User: A tryptophan sits in a loop of CIA30 (Complex I intermediate-associated protein 30) from Gammaproteobacteria. How does this 72-residue minibinder meet it?
Target: METSFKEIALIDDFSREEKASNGHSWHYVSDTVMGGISQGSAHHGEKQGTAALMLKGTVSLENNGGFIQAALDLASSGSFLDATGATGIAVSLCGDGQDYAINLRTAHTHRPWQSYRCALQSRVTWKTHYLPFACFEAHRIEQPLDISHLRRIGVIAIGRPGPARVALSRLALYRDGSSG
Starting binder: DDDDEDEDREFLLRMVPNLEKNLEKNPDNSGLGPEQLKQLMKYIKSFEDHRDDDSDSKKYAKKIFKFLYEIF

Structure prediction before any mutation:
Amino acid sequence: METSFKEIALIDDFSREEKASNGHSWHYVSDTVMGGISQGSAHHGEKQGTAALMLKGTVSLENNGGFIQAALDLASSGSFLDATGATGIAVSLCGDGQDYAINLRTAHTHRPWQSYRCALQSRVTWKTHYLPFACFEAHRIEQPLDISHLRRIGVIAIGRPGPARVALSRLALYRDGSSG
Amino acid sequence: DDDDEDEDREFLLRMVPNLEKNLEKNPDNSGLGPEQLKQLMKYIKSFEDHRDDDSDSKKYAKKIFKFLYEIF
Repeated sequence: METSFKEIALIDDFSREEKASNGHSWHYVSDTVMGGISQGSAHHGEKQGTAALMLKGTVSLENNGGFIQAALDLASSGSFLDATGATGIAVSLCGDGQDYAINLRTAHTHRPWQSYRCALQSRVTWKTHYLPFACFEAHRIEQPLDISHLRRIGVIAIGRPGPARVALSRLALYRDGSSG
Repeated sequence: DDDDEDEDREFLLRMVPNLEKNLEKNPDNSGLGPEQLKQLMKYIKSFEDHRDDDSDSKKYAKKIFKFLYEIF
């Protein structure tokens, strides 16, 4: 029986627009601050009856670009979230059927192109995805993912040109409780 | 380390012309608030003004990447 996943810490349930459940605020960021030309935005709203954050835009690969992202600090500047004991990230996501990723940054990701990403395929209806930390792949960084020093999480449309549209309605840490 | 600083500077030398043009042409597309945009543009201008001085350009490159660290 699949009863093994337990939420152990809420990051955001999107019930408030000005502050996430962890007290920090979502912000939009794209490749334009590095010279790219992708266009987009992130806005709170409602999708299919559920309060959500919507990331929407058009990704361009020009000028060594290729992403749009909505990102949330997991801790205050100079501090980190210690996710020791969690199995991974639970995310409730609704999109356009295209692939997106959850993006993590740590104490070690000093450059904007360094991150740890776990890809997922969106559905056009709401679905909760359970993304183990072990499935996050390092991008342009040699250090393994350090889950005791997380600083930022995001939803990112990256690497493929064209329209992107994806919404989040819940983010949490989860633990895989063995039910066996 | 010093090799990373050289690479960061060289990356910015390639990127800054497009970055500056993007931020001037369509600042709202950046996702930055007015104060953040003003700060980034100040660092970019300082980086450009000192591009022929390795020490000073690396100093401003560090400020740009520290800024990006806080938003990416």

Expert: Binder helices 1 and 3 both touch that tryptophan, target W113, while a binder loop lies near target T32. All structures and effects here are a model's predictions, plausible but unverified. Each mutant is compared with the working design, the best so far.

User: Binder D4, in helix 1, rests against target R111. What does D4E do?

Expert: It is predicted to be tolerated, with no gain, so the working design stays. The longer acid forms a salt bridge with R111, perhaps too exposed to matter.

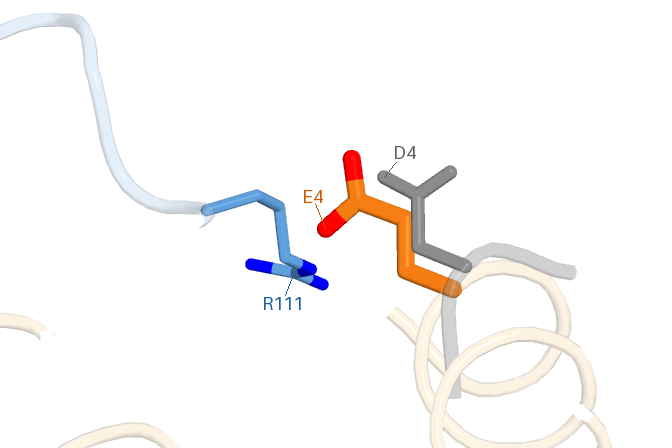
D4E beside target R111, with the old side chain gray, the new one orange and the target blue. Dashes in these pictures mark polar contacts in a single prediction; the text follows the consensus of the predictions, so the two can differ.

User: And D4W/F65L/F72H? Besides D4's contact, binder F65 in helix 3 touches target P112 and W113, and terminal F72 nestles among target V29, V33, M34, F67, R105 and P112.

Expert: This mutant ranks lower. L65 keeps its partners and W4 only grazes R111. H72 hydrogen-bonds to R105 but leaves V29, V33 and M34, suggesting a poor match for a greasy pocket, though no mutation is isolated.

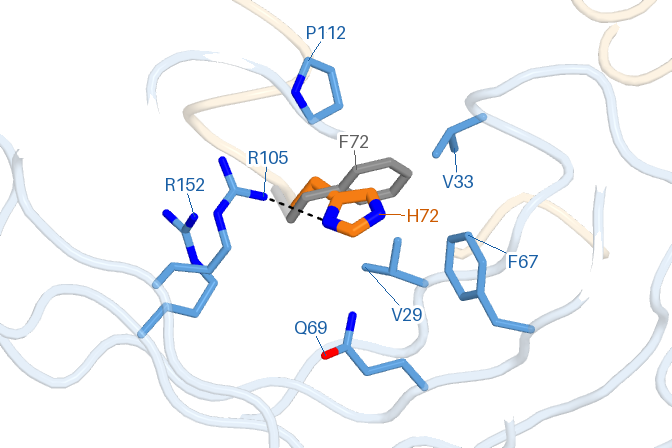
F72H with target V29, V33, F67 and R105.

User: Binder loop residue P27 has no stable target contact. What about P27R?

Expert: The ranking hardly moves, and the mutation is not kept. The arginine finds no lasting partner either.

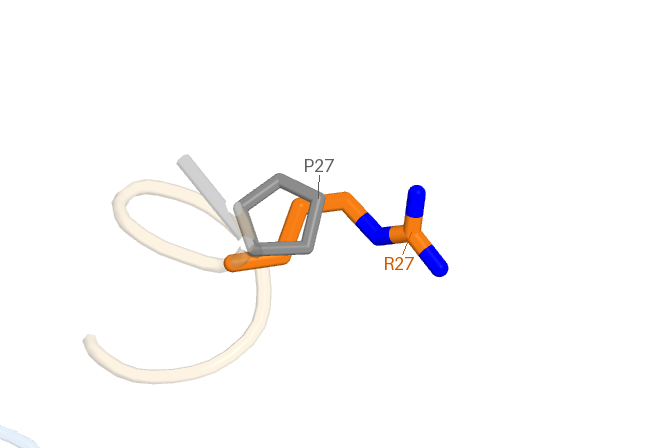
P27R, with no target residue close enough to draw.

User: In the same loop, G31 brushes target Y28. How does G31S fare?

Expert: It is predicted to bind more tightly and becomes the working design. The serine touches target V29 and hydrogen-bonds to the backbone of target S30, probably anchoring a flexible loop. Elsewhere, binder E7 gains contact with target W113 and a salt bridge to R140.

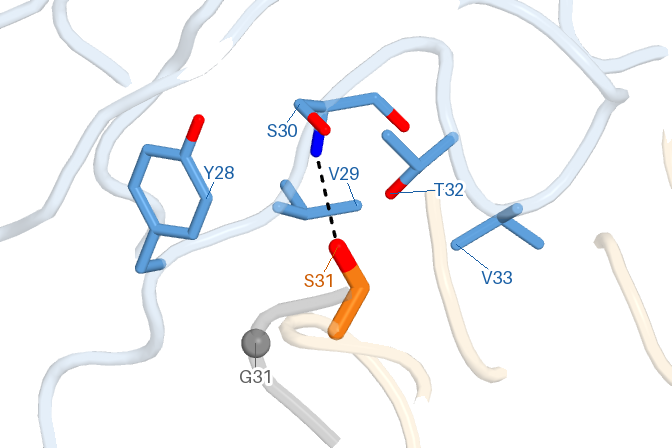
G31S with target Y28, V29 and S30.

User: Binder L68, in helix 3, leans on target P112. What happens with L68T?

Expert: It is predicted to be severely damaging, leaving no reliable binding arrangement. Threonine is shorter, more polar and less suited to helices, so it may undermine a hydrophobic anchor.

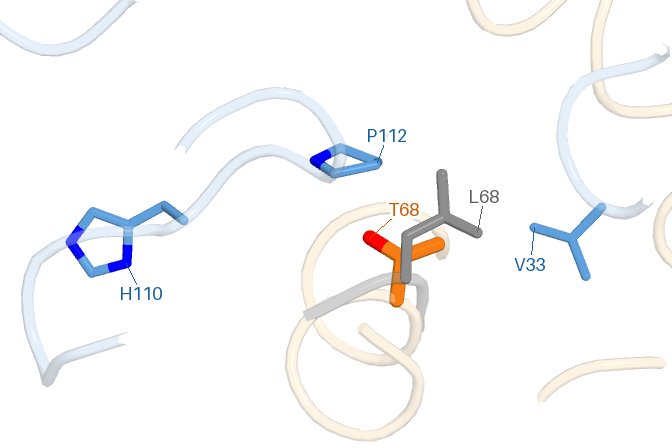
L68T with target V33, H110 and P112.

User: What about F11Y/S55K/I71V? Binder F11, in helix 1, contacts target M34, P112 and W113. In helix 3, S55 has no steady partner and I71 skims target V29, V33 and R152.

Expert: This ranks far lower. Y11 retains only W113, K55 finds nothing, and V71 just grazes R152. Lost hydrophobic contact is a plausible cause, but the mutations' shares are unclear.

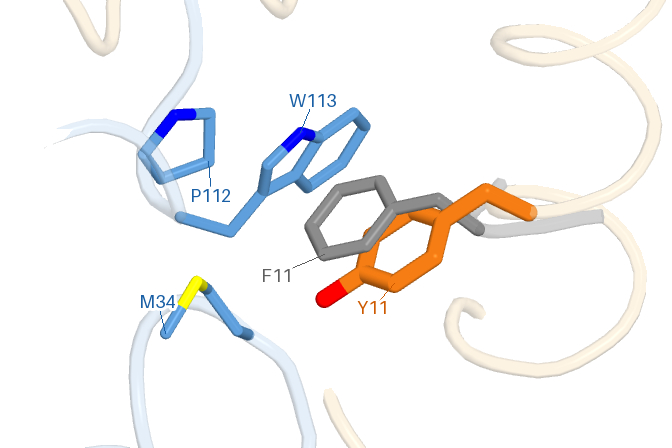
F11Y with target M34, P112 and W113.

User: Binder S31 touches target V29 and bonds to the backbone of target S30. How does S31Q compare?

Expert: Binding is predicted to be weaker. Glutamine loses the hydrogen bond and only brushes the strand, so the position seems to suit a short polar group.

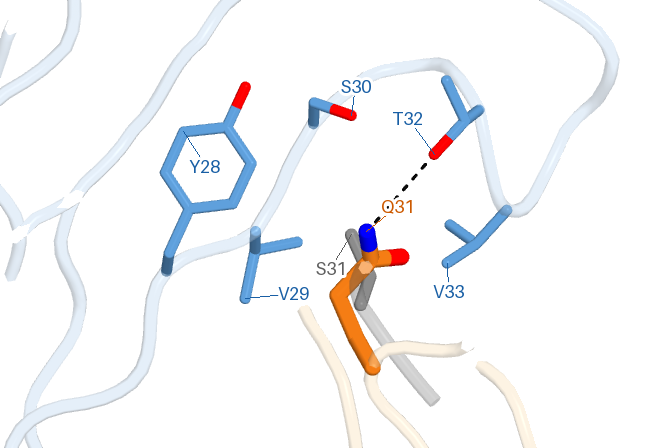
S31Q with target Y28, V29 and S30.

User: And N29E/L68V/Y69F? Binder loop residue N29 bonds to target T32's backbone, and L68 touches P112. Y69, in helix 3, lies against target T109, H110 and R151, its backbone bonding to R151 and R152.

Expert: The mutant ranks much lower, and the model cannot place it confidently. Valine is short and branched like the earlier threonine, which casts suspicion on L68V, but the added charge or missing hydroxyl could also matter.

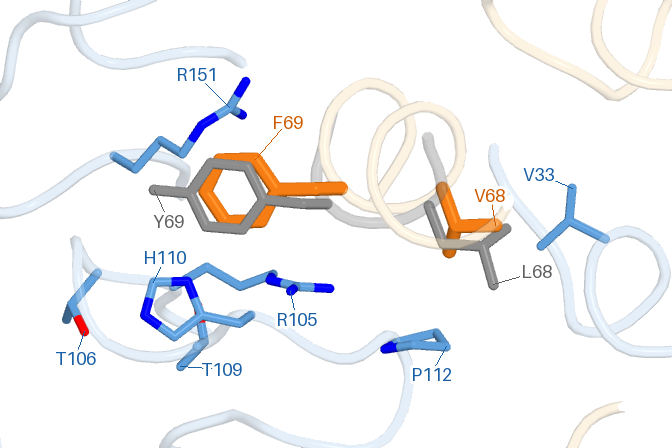
Y69F and L68V with target V33, H110, P112 and R151.

User: Binder L19, in helix 1, lightly touches target T32, V33 and G35. What does L19Q do?

Expert: It is predicted to be neutral and is not carried forward. Glutamine bonds to the backbone of T32 and V33, perhaps just repaying the cost of shedding water.

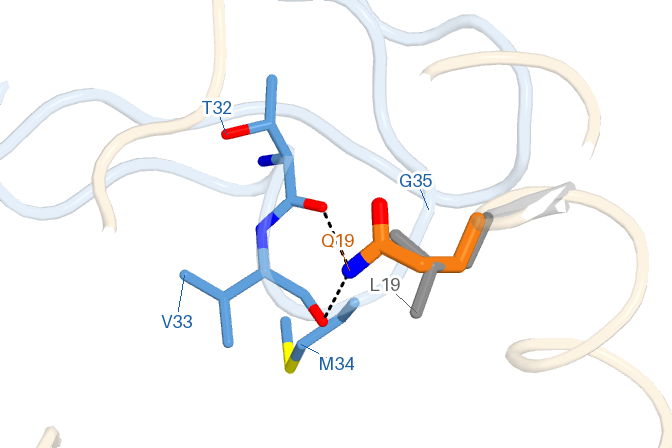
L19Q with target T32, V33 and G35.

User: What about P27R/L68F/F72L? Binder P27 has no partner, L68 touches target P112, and F72 occupies the pocket by target V29 and F67.

Expert: The combination is predicted to be advantageous and becomes the working design. F68 reaches target V33 and M34 as well as P112. L72 keeps most pocket contacts and its backbone bonds to target R105 and R152, while R27 remains free. Redistributed hydrophobic bulk may fit better, though neither F68 nor L72 is tested alone.

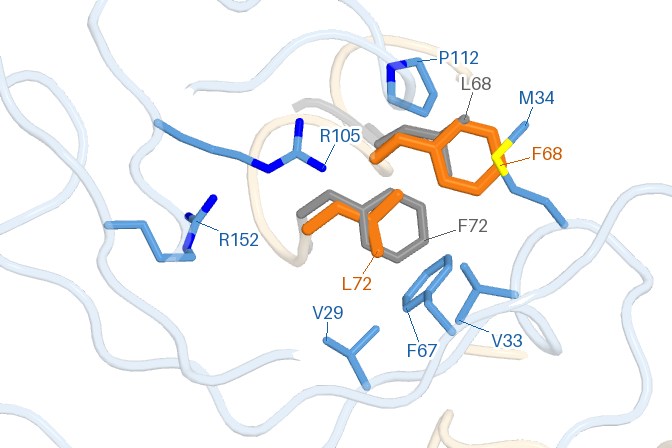
F72L and L68F with target V29, V33, M34, F67 and P112.

User: And R14Q/S30D/E70G? Binder R14, in helix 1, has no lasting contact, and binder loop residue S30 grazes target T32. E70, in helix 3, bonds to target S77 and, through its backbone, R152.

Expert: This ranks higher, and all three enter the working design. Q14 hydrogen-bonds to target N64. D30 bonds to target Y28, S30, T32 and the backbone of G40, while G70 keeps the R152 bond. The new polar network probably helps, but the credit cannot be divided.

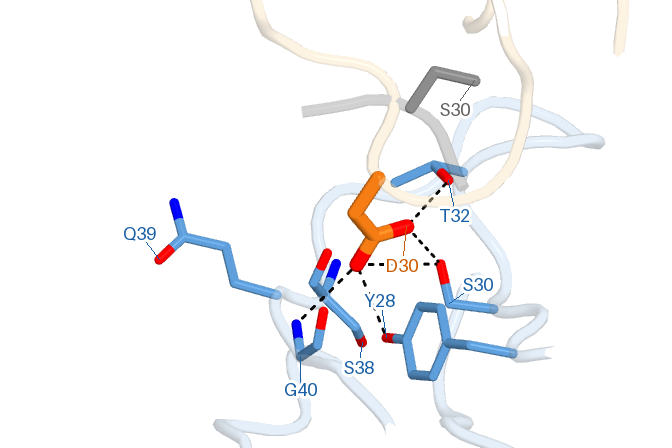
Binder S30D with target Y28, S30, T32 and G40.

User: How about F11Y/M41L/Y69N? Binder F11 touches target M34, P112 and W113, M41 in helix 2 has no steady contact, and Y69 lies against target T109, H110 and R151.

Expert: It is predicted to bind far more weakly. Y11 again keeps only W113, and L41 makes no contact. N69 bonds to target R105 but gives up the ring's packing, so two aromatic sites probably suffer together.

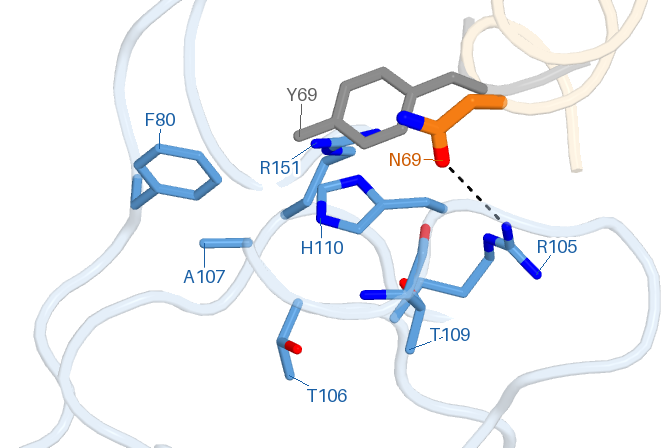
Y69N with target R105, T109, H110 and R151.

User: And M15L/E35A/Y69N? Binder M15, in helix 1, touches target M34, E35 in helix 2 has no partner, and Y69 sits as before.

Expert: The predicted damage is large. L15 still touches M34 and A35 stays free. N69 bonds to target R105 and R151, yet those bonds apparently cannot replace the ring, making Y69N the likeliest cause.

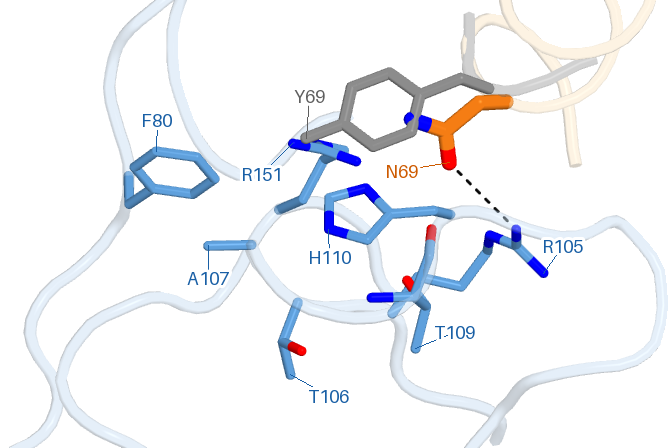
Y69N with target R105, T109, H110 and R151.

User: What does F11Y do alone, where the binder's phenylalanine meets target M34, P112 and W113?

Expert: It ranks lower. Tyrosine keeps only W113, and binder E7 loses target W113 and R140. The hydroxyl may shift the ring off a nonpolar patch. The drop is smaller than in the F11Y combinations, suggesting their other mutations also hurt.

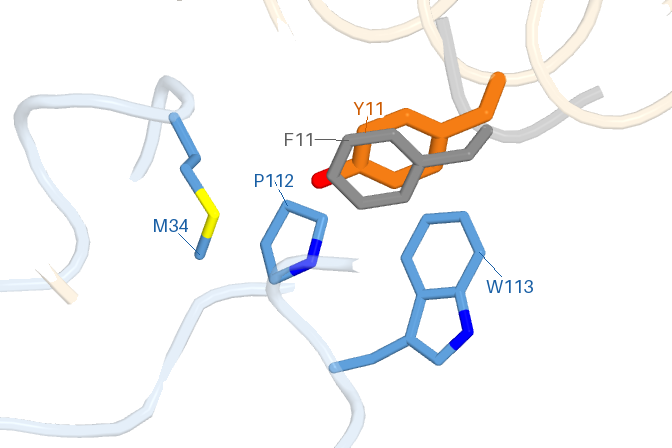
F11Y with target M34, P112 and W113.

User: What about F68Q/Y69N/G70A? Binder F68 covers target V33, M34 and P112, Y69 lies against T109, H110 and R151, and G70's backbone bonds to R152.

Expert: Predicted binding is much weaker, and the binder shifts position. Q68 touches P112 and bonds to V33's backbone, N69 bonds to target R105, and A70 keeps the R152 bond. Polar bonds again seem a poor substitute for aromatic packing.

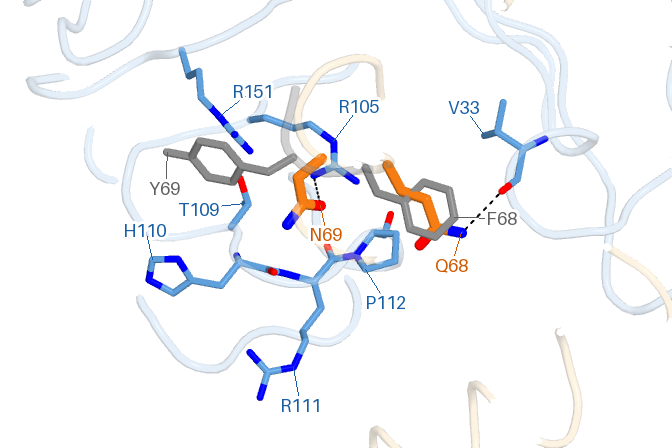
Y69N and F68Q with target V33, R105, P112 and R151.

User: And L19F/N29L/Y69W? Binder L19 touches target M34 and G35, N29 hydrogen-bonds to target T32, and Y69 sits by T109, H110 and R151.

Expert: This ranks far lower, with no trustworthy placement. Leucine cannot make N29's side-chain bonds and the larger rings may crowd the interface, but the cause is unresolved.

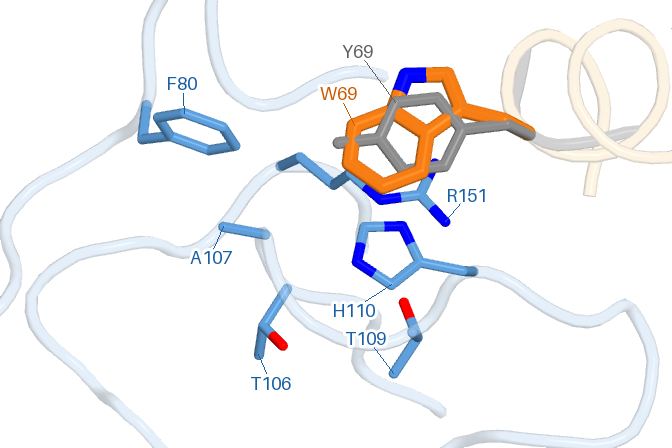
Y69W with target T109, H110 and R151.

User: How does D8M/F65W/F68V fare? Binder D8, in helix 1, forms a salt bridge with target R111, F65 touches R111, P112 and W113, and F68 covers V33, M34 and P112.

Expert: It is predicted to be heavily damaging, and no dependable complex emerges. Losing the charge, enlarging residue 65 or shrinking residue 68 could each contribute.

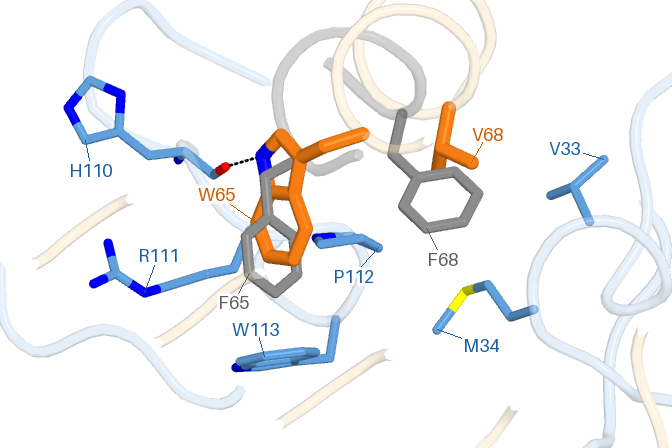
F65W and F68V with target V33, M34, R111, P112 and W113.

User: Which design comes out best?

Expert: The one carrying R14Q/P27R/S30D/G31S/L68F/E70G/F72L. It ranks far above the start, with a confidently predicted interface.
Final binder: DDDDEDEDREFLLQMVPNLEKNLEKNRDNDSLGPEQLKQLMKYIKSFEDHRDDDSDSKKYAKKIFKFFYGIL

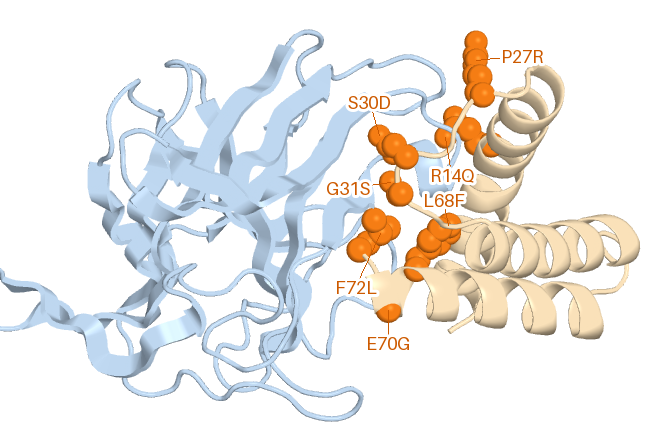
The final complex, with the target pale blue, the binder pale orange and changed side chains as orange spheres.

User: What does this target want from a binder?

Expert: The predictions favor hydrophobic cover for target V33, M34, P112 and W113, supplied by binder F11, F65 and F68, with L72 in the pocket by target V29 and F67. They favor tyrosine at binder 69, against target T109, H110 and R151, and backbone bonds from the binder's tail to target R105 and R152.

Around that core, they favor short polar side chains at binder 29, 30 and 31, bonding near target S30 and T32. The best design also pairs Q14 with target N64, and acidic E7 and D8 with target R140 and R111.

They disfavor tyrosine at binder 11, glutamine at 31 and threonine at 68. Valine or glutamine at 68, asparagine at 69 and histidine at 72 also look unfavorable, though each appears only in combination. Extra polar bonds seem worth little when they cost hydrophobic packing.